Tuning a minibinder against a Comamonadaceae response regulator

The target, a response regulator transcription factor from Comamonadaceae: MKQRVFLAEDLSRMRGLLVDLFSSTGDFQVVGTACTEQEAERWLASHGDEWDLAIIDLVLDEGSGTNVVKRARQKNYGGVVAVLASCVTENLREHCYALGADTVFDEAETGRFLLWLGKVGADLPAPPGPGARVLPAVRA

The 68-residue starting binder: MSAREEMKKEIEELQKEFEETKDVENYKKKFEEFLEKFDEESADEDNFDLMLEAYAEVGRSIKEYEKQ

Modelled complex:
Amino acid sequence: MKQRVFLAEDLSRMRGLLVDLFSSTGDFQVVGTACTEQEAERWLASHGDEWDLAIIDLVLDEGSGTNVVKRARQKNYGGVVAVLASCVTENLREHCYALGADTVFDEAETGRFLLWLGKVGADLPAPPGPGARVLPAVRA
Amino acid sequence: MSAREEMKKEIEELQKEFEETKDVENYKKKFEEFLEKFDEESADEDNFDLMLEAYAEVGRSIKEYEKQ
């Protein structure tokens, strides 16, 4: 079964690249998208833990991606939360971890991100049951 | 002047400079310097919220410019 992915990111080219990558691997299925904090909060309120992986860009069309990280963790203890960002400082990275992120990738780290996705696809169980939390060994 | 007031002033100046020059590489560089300069002050919850607002605003401007 494919891993269920929630994407919270702006209407940039990165969303298109992620959707194309997920379609080509066959290990992931996008089950929801949001471009703003408000859209993400509405989706998470309606779908709770009905996702295995959340990929959250800190820069959204409106609102704050860190609030989405916090909300996603509140709704899903076992889901994997990955953050994408540019210009990530160490304190910003640490704050993301404190909010519940499992890993943070700079957008320039596409290769490491793709490798990490491969590990997540292999390690996560299929649909929602005992969701295995992906080990934080891939944290950057 | 408080750290919060300094942060507001510097981010406004940085955003104005970008609006005038449209030099996105300089904007990225100066914003990165801003983040590092105020990193310790961002541990305070009120300053952290301001830092996140600046990050989001600057980041959106950069992404919109690079879409062209």

The target site includes a loop-rich stretch from Asp57 to Thr66, neighbouring Asp10, and a segment from Ala85 to His95 that ends in a helix. The binder meets it with its second and third helices. All structures and binding effects here come from computation, not experiment. Each step is compared with the reference, the best design up to that point.

Problem: Characterise the predicted binding outcome of D39K, in helix 2.

Solution: Severely impaired binding. Binder Asp39 hydrogen-bonds to and rests against target Asn91. Lysine is longer and oppositely charged, probably a poor fit there, and the variant has no reliable pose.

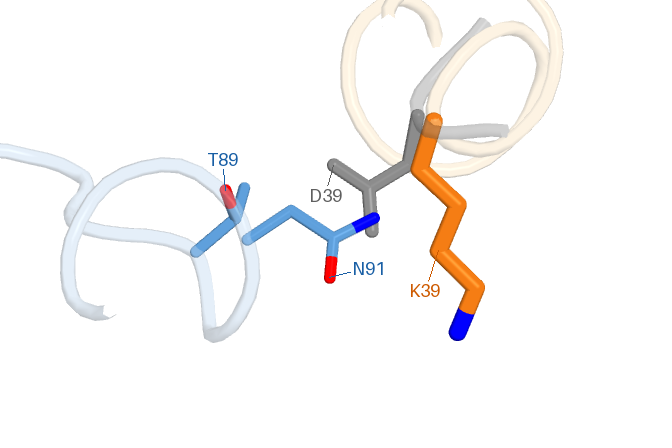
D39K overlaid on the reference pose near target Thr89 and Asn91, with the old side chain gray, the new orange and the target blue. The close-ups each come from a single predicted structure, whose polar contacts are dashed; only those that persist from model to model count as bonds in the text.

Problem: Is D39A predicted to be deleterious to binding?

Solution: Yes, deleterious. Alanine has no side-chain group to bond with target Asn91, and the pose is again uncertain. This suggests that the aspartate itself contributes.

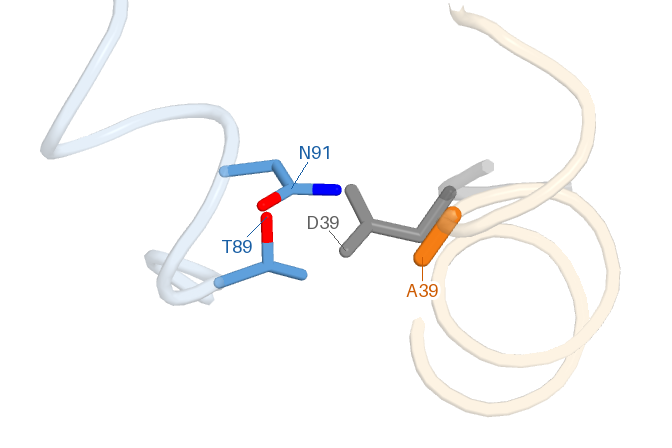
D39A overlaid on the reference pose near target Thr89 and Asn91.

Problem: Is modelled binding worse or better with S42T, in helix 2?

Solution: Better. Binder Ser42 only grazes target His95, whereas threonine hydrogen-bonds to target Asn91; its extra methyl may help orient the hydroxyl. Binder Glu32 and Leu35 also gain packing on target Cys87, and binder Asp39 bonds to target Thr89. S42T enters the reference.

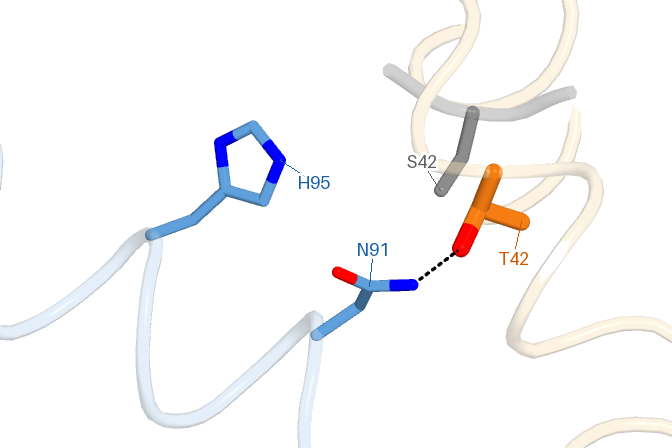
S42T with target Asn91 and His95.

Problem: Should D39E+E40L+Y55I+R60H go into an affinity-maturation round?

Solution: No; it is predicted to undermine binding severely. In the reference, binder Tyr55 lies against target Val59, Ser86 and Leu92 and bonds to the Ser86 backbone, which isoleucine's side chain cannot do. The polar contacts of binder Asp39 and Arg60 are also at stake, while Glu40 is peripheral. No dependable pose emerges, and no single change can be blamed.

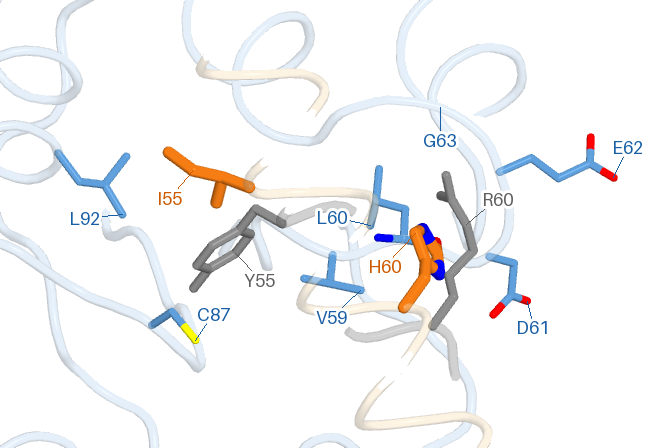
Y55I and R60H with target Val59 to Gly63, Cys87 and Leu92.

Problem: Is L35Y, in helix 2, expected to make the binder stickier?

Solution: No, far less sticky. Binder Leu35 nestles against target Cys87 and Thr89. The tyrosine variant cannot be placed with confidence, perhaps because the ring is too bulky.

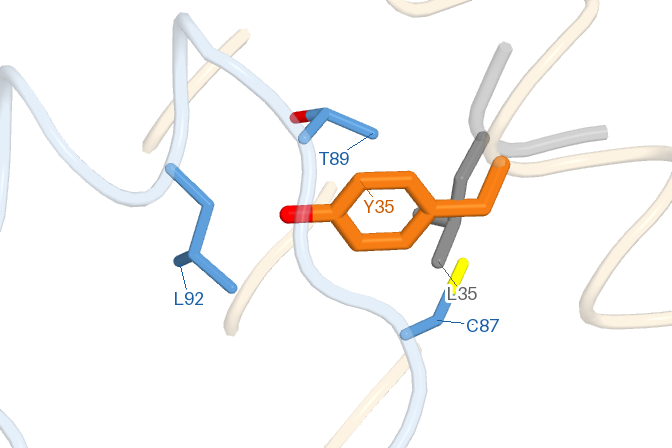
L35Y with target Cys87, Thr89 and Leu92.

Problem: Characterise the computed binding outcome of R60K, in helix 3.

Solution: Impaired binding. Binder Arg60 hydrogen-bonds to the backbone of target Leu60 and Gly63 and leans on target Asp61. Lysine keeps the charge, yet the pose is uncertain, so arginine's broad, multi-donor guanidinium group probably matters.

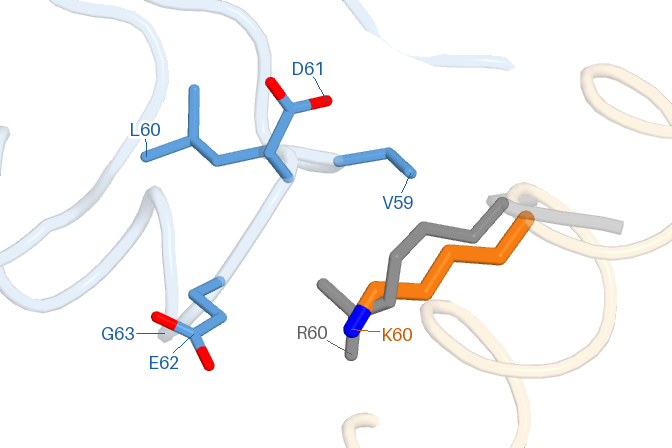
R60K beside target Val59 to Gly63.

Problem: Is E36F+M51Q+A56V+G59S predicted to be deleterious?

Solution: Yes, deleterious. All four original residues only skim the target: binder Glu36 at Thr89, binder Met51 at Leu92, and binder Ala56 and Gly59 at Val59. The variant has no trustworthy pose, and these faint contacts do not explain why.

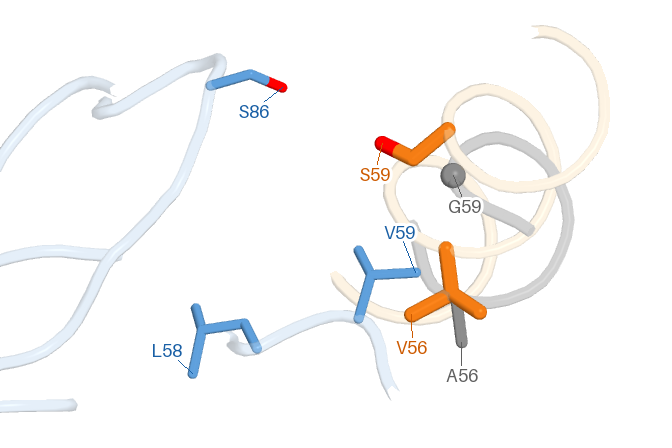
G59S and A56V with target Leu58, Val59 and Ser86.

Problem: Is modelled binding worse or better with R60N?

Solution: Worse, with no settled pose. Asparagine can donate hydrogen bonds but is probably too short to span the target backbone at Leu60 and Gly63. Like lysine, it lacks the guanidinium group.

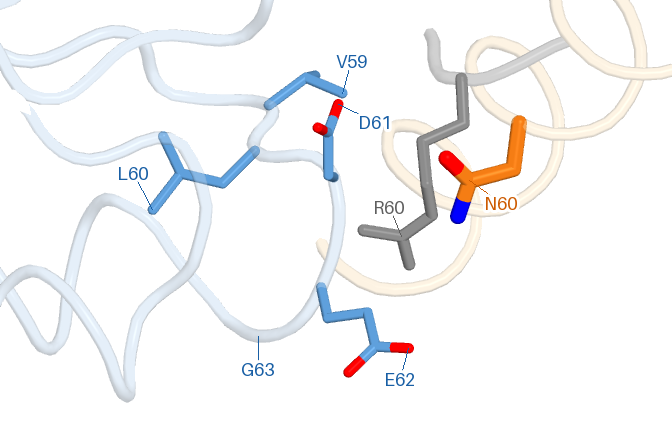
R60N beside target Val59 to Gly63.

Problem: Should A56L, in helix 3, go into an affinity-maturation round?

Solution: Yes; it is predicted to boost binding greatly. Binder Ala56 hardly reaches target Val59, while leucine packs against both Val59 and Ser64. Filling that gap with a nonpolar side chain seems to outweigh the packing lost between binder Asp39 and target Asn91. A56L joins the reference.

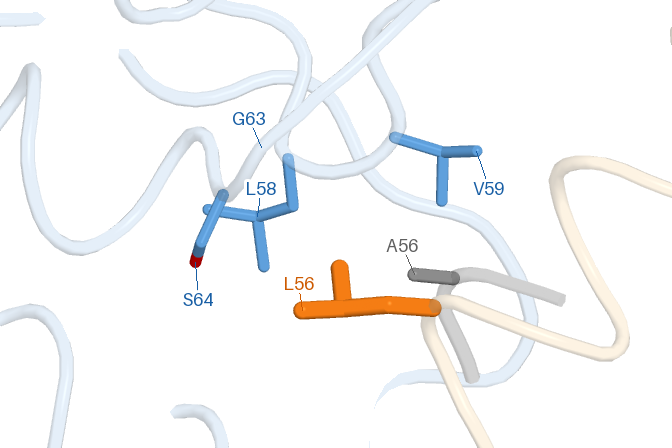
A56L with target Leu58, Val59, Gly63 and Ser64.

Problem: Is E32R, in helix 2, expected to make the binder stickier?

Solution: No, about equally sticky. Like binder Glu32, arginine rests on target Cys87, and it adds a salt bridge to target Asp106. Binder Lys63 also gains packing on target Asp10. The new bridge may be too exposed to water to help, and the reference keeps Glu32.

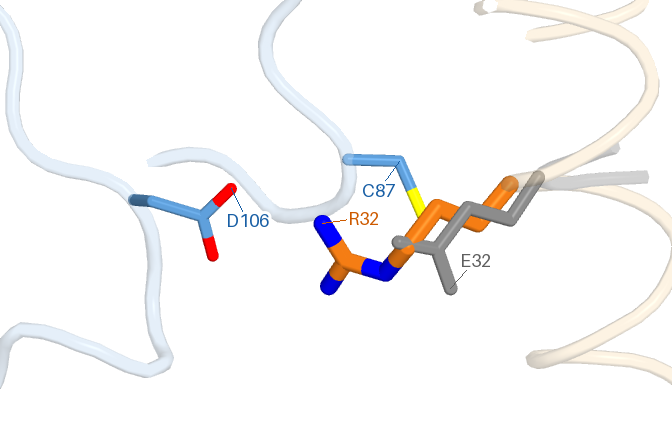
E32R with target Cys87 and Asp106.

Problem: Characterise the predicted binding outcome of D39N+T42S+F48R+K63R.

Solution: Severely impaired binding, with no reliable pose. In the reference, binder Asp39 and Thr42 bond to target Asn91, binder Phe48 covers target Leu92 and His95, and binder Lys63 pairs with target Asp57. Putting a charge in place of the phenyl ring could be costly, but its share cannot be separated.

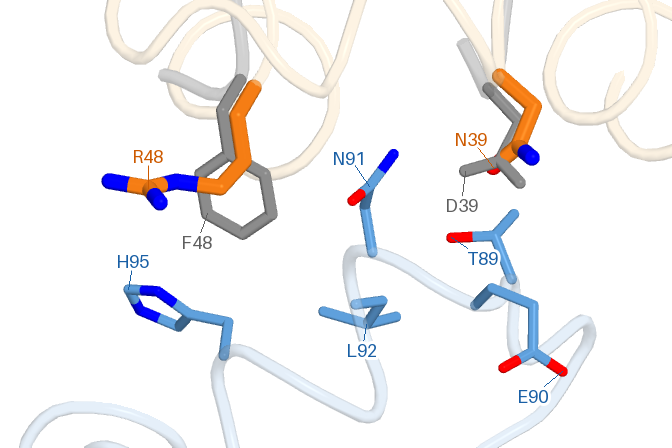
D39N and F48R overlaid on the reference pose near target Thr89 to Leu92 and His95.

Problem: Is L35S predicted to be deleterious?

Solution: Yes, strongly. Binder Leu35 packs against target Thr89, which serine scarcely reaches. Binder Asp39 also loses a bond to the target Asn91 backbone, and binder Arg60 its packing on target Leu60 and Asp61. With tyrosine also faring badly, a medium-sized nonpolar residue seems to fit best.

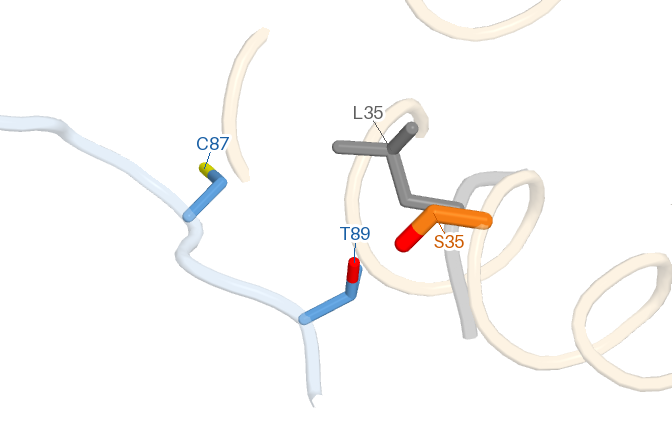
L35S with target Cys87 and Thr89.

Problem: Is modelled binding worse or better with L56G+G59S+R60E+K67H?

Solution: Much worse, and the pose is uncertain. Glycine removes the side chain packing on target Val59 and Ser64, and glutamate brings like charge toward target Asp61. Histidine, mostly neutral, is unlikely to keep binder Lys67's salt bridges to target Asp10 and Asp61. Any of these, or G59S, may contribute.

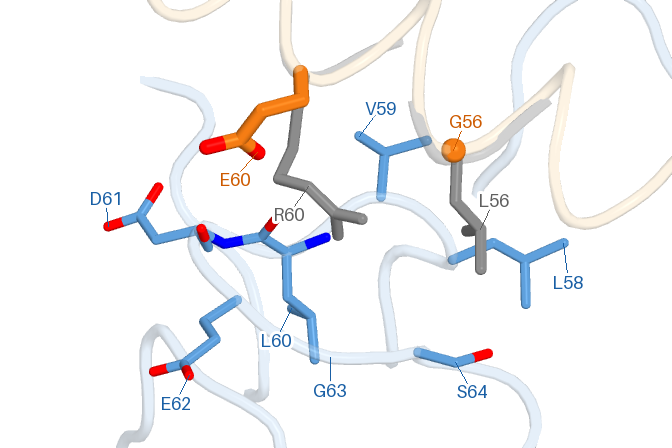
R60E and L56G overlaid on the reference pose near target Leu58 to Ser64.

Problem: Should K22R+E40P+A43K+K67R go into an affinity-maturation round?

Solution: Yes; it is predicted to boost binding. Binder Arg67 keeps the salt bridges to target Asp10 and Asp61. Binder loop position 22 stays clear of the target, Pro40 gives up a glancing contact with target Asn91, and Lys43 retains one. Binder Asp39 regains packing on Asn91, while binder Arg60 trades packing on target Leu60 for a bond to the Asp61 backbone. No one change can take the credit, and all four enter the reference.

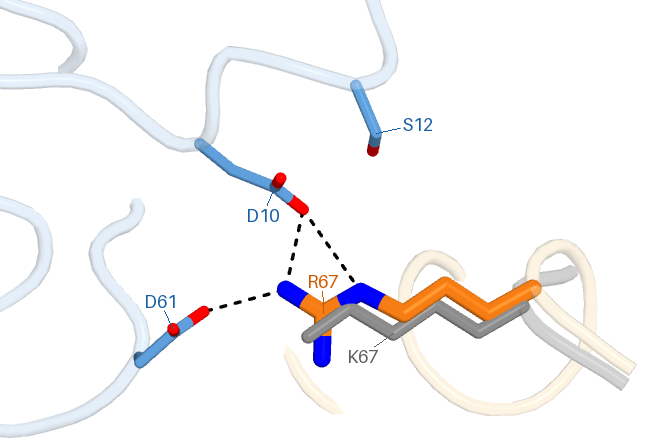
K67R with target Asp10, Ser12 and Asp61.

Problem: Is F48L, in helix 3, expected to make the binder stickier?

Solution: No, less sticky. Binder Phe48 spreads over target Asn91, Leu92 and His95, while leucine keeps only His95. The ring's breadth appears to matter beyond its nonpolar character.

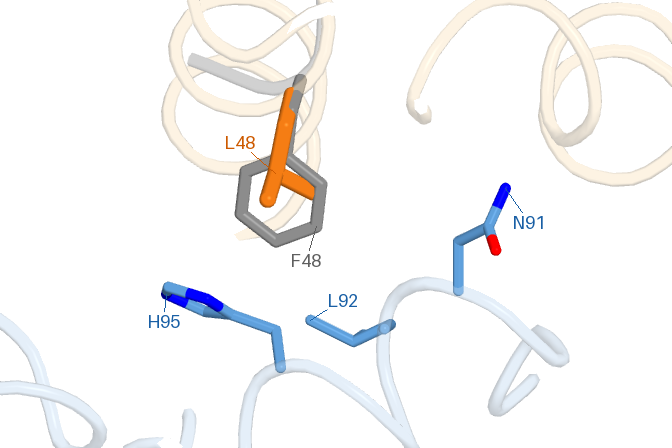
F48L with target Asn91, Leu92 and His95.

Problem: Characterise the computed binding outcome of E32R on the present reference.

Solution: Essentially unchanged binding. This time arginine only brushes target Cys87, where glutamate packs, and forms no salt bridge. Binder Phe48 also loses its packing on target Asn91. Charge at position 32 seems to count for little, and Glu32 stays.

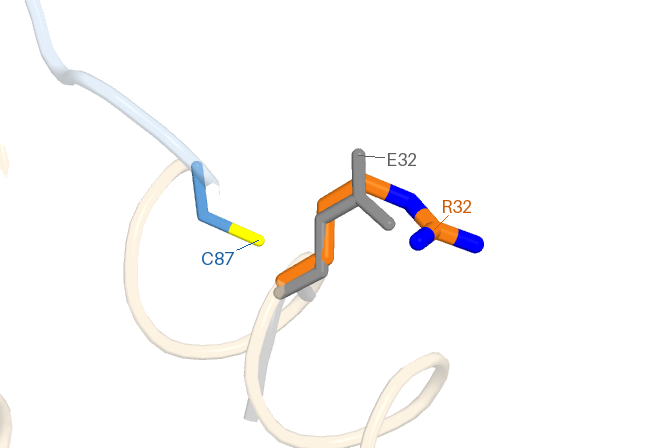
E32R with target Cys87.

Problem: Is Y65A, in helix 3, predicted to be deleterious?

Solution: No, it is neutral. Neither binder Tyr65 nor alanine makes lasting contact with the target, which probably explains why the ring is dispensable. The reference keeps Tyr65.

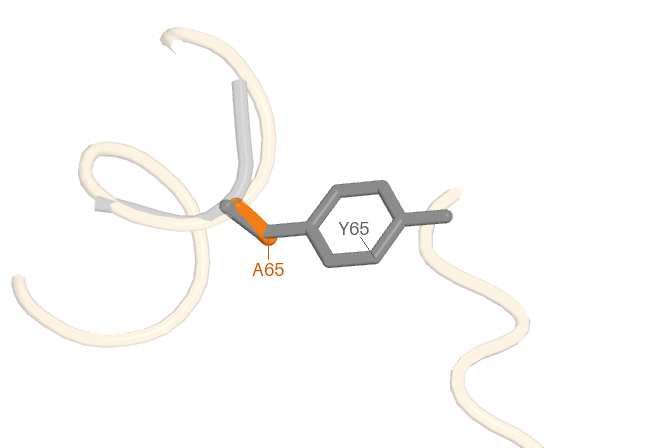
Y65A, with no target residue close enough to draw.

Problem: Is modelled binding worse or better with E32D+L52F+G59F+K63L?

Solution: Much worse, with no dependable pose. Leucine cannot reproduce binder Lys63's salt bridge to target Asp57. New rings might crowd target Thr66, where binder Leu52 packs, or target Val59, beside binder Gly59. Aspartate also shortens the side chain resting on target Cys87. The individual effects remain unresolved.

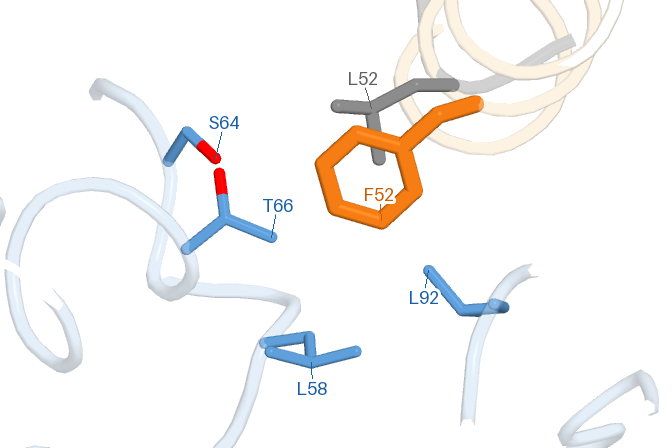
L52F overlaid on the reference pose near target Leu58, Ser64, Thr66 and Leu92.

The best design carries S42T, A56L and K22R+E40P+A43K+K67R. It has a confidently modelled interface and is predicted to bind far better than the start.

Its sequence: MSAREEMKKEIEELQKEFEETRDVENYKKKFEEFLEKFDPETKDEDNFDLMLEAYLEVGRSIKEYERQ

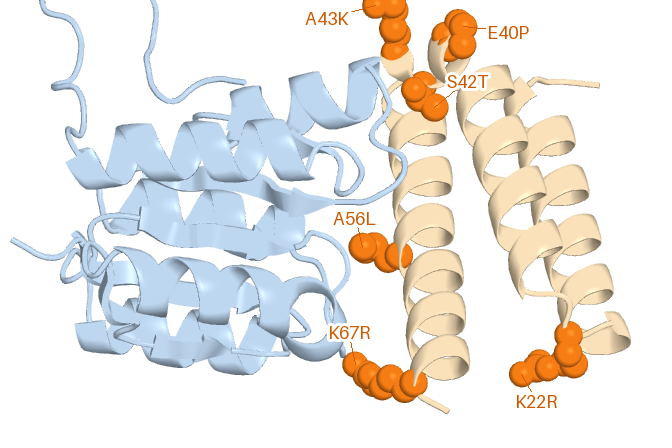
The final complex, target pale blue and binder pale orange, with side chains that differ from the start as orange spheres.

Along binder helix 2, the predictions favor a medium nonpolar residue, Leu35, against target Thr89, and short hydrogen-bonding residues, Asp39 and Thr42, around target Asn91. Along helix 3, they favor the broad ring of Phe48 over target Asn91, Leu92 and His95, the reach of Leu56 toward target Val59 and Ser64, and Arg60 against the backbone of the target's Leu60 to Gly63 loop.

Binder Leu52 and Tyr55 supply further packing, while binder Lys63 and Arg67 meet the target's acidic Asp57, Asp10 and Asp61. These four are never changed alone, so their individual worth is less certain.

The predictions argue against tyrosine or serine at binder position 35, lysine or alanine at 39, leucine at 48, and lysine or asparagine at 60. Positions 32 and 65 tolerate the changes tried there alone, without predicted gain.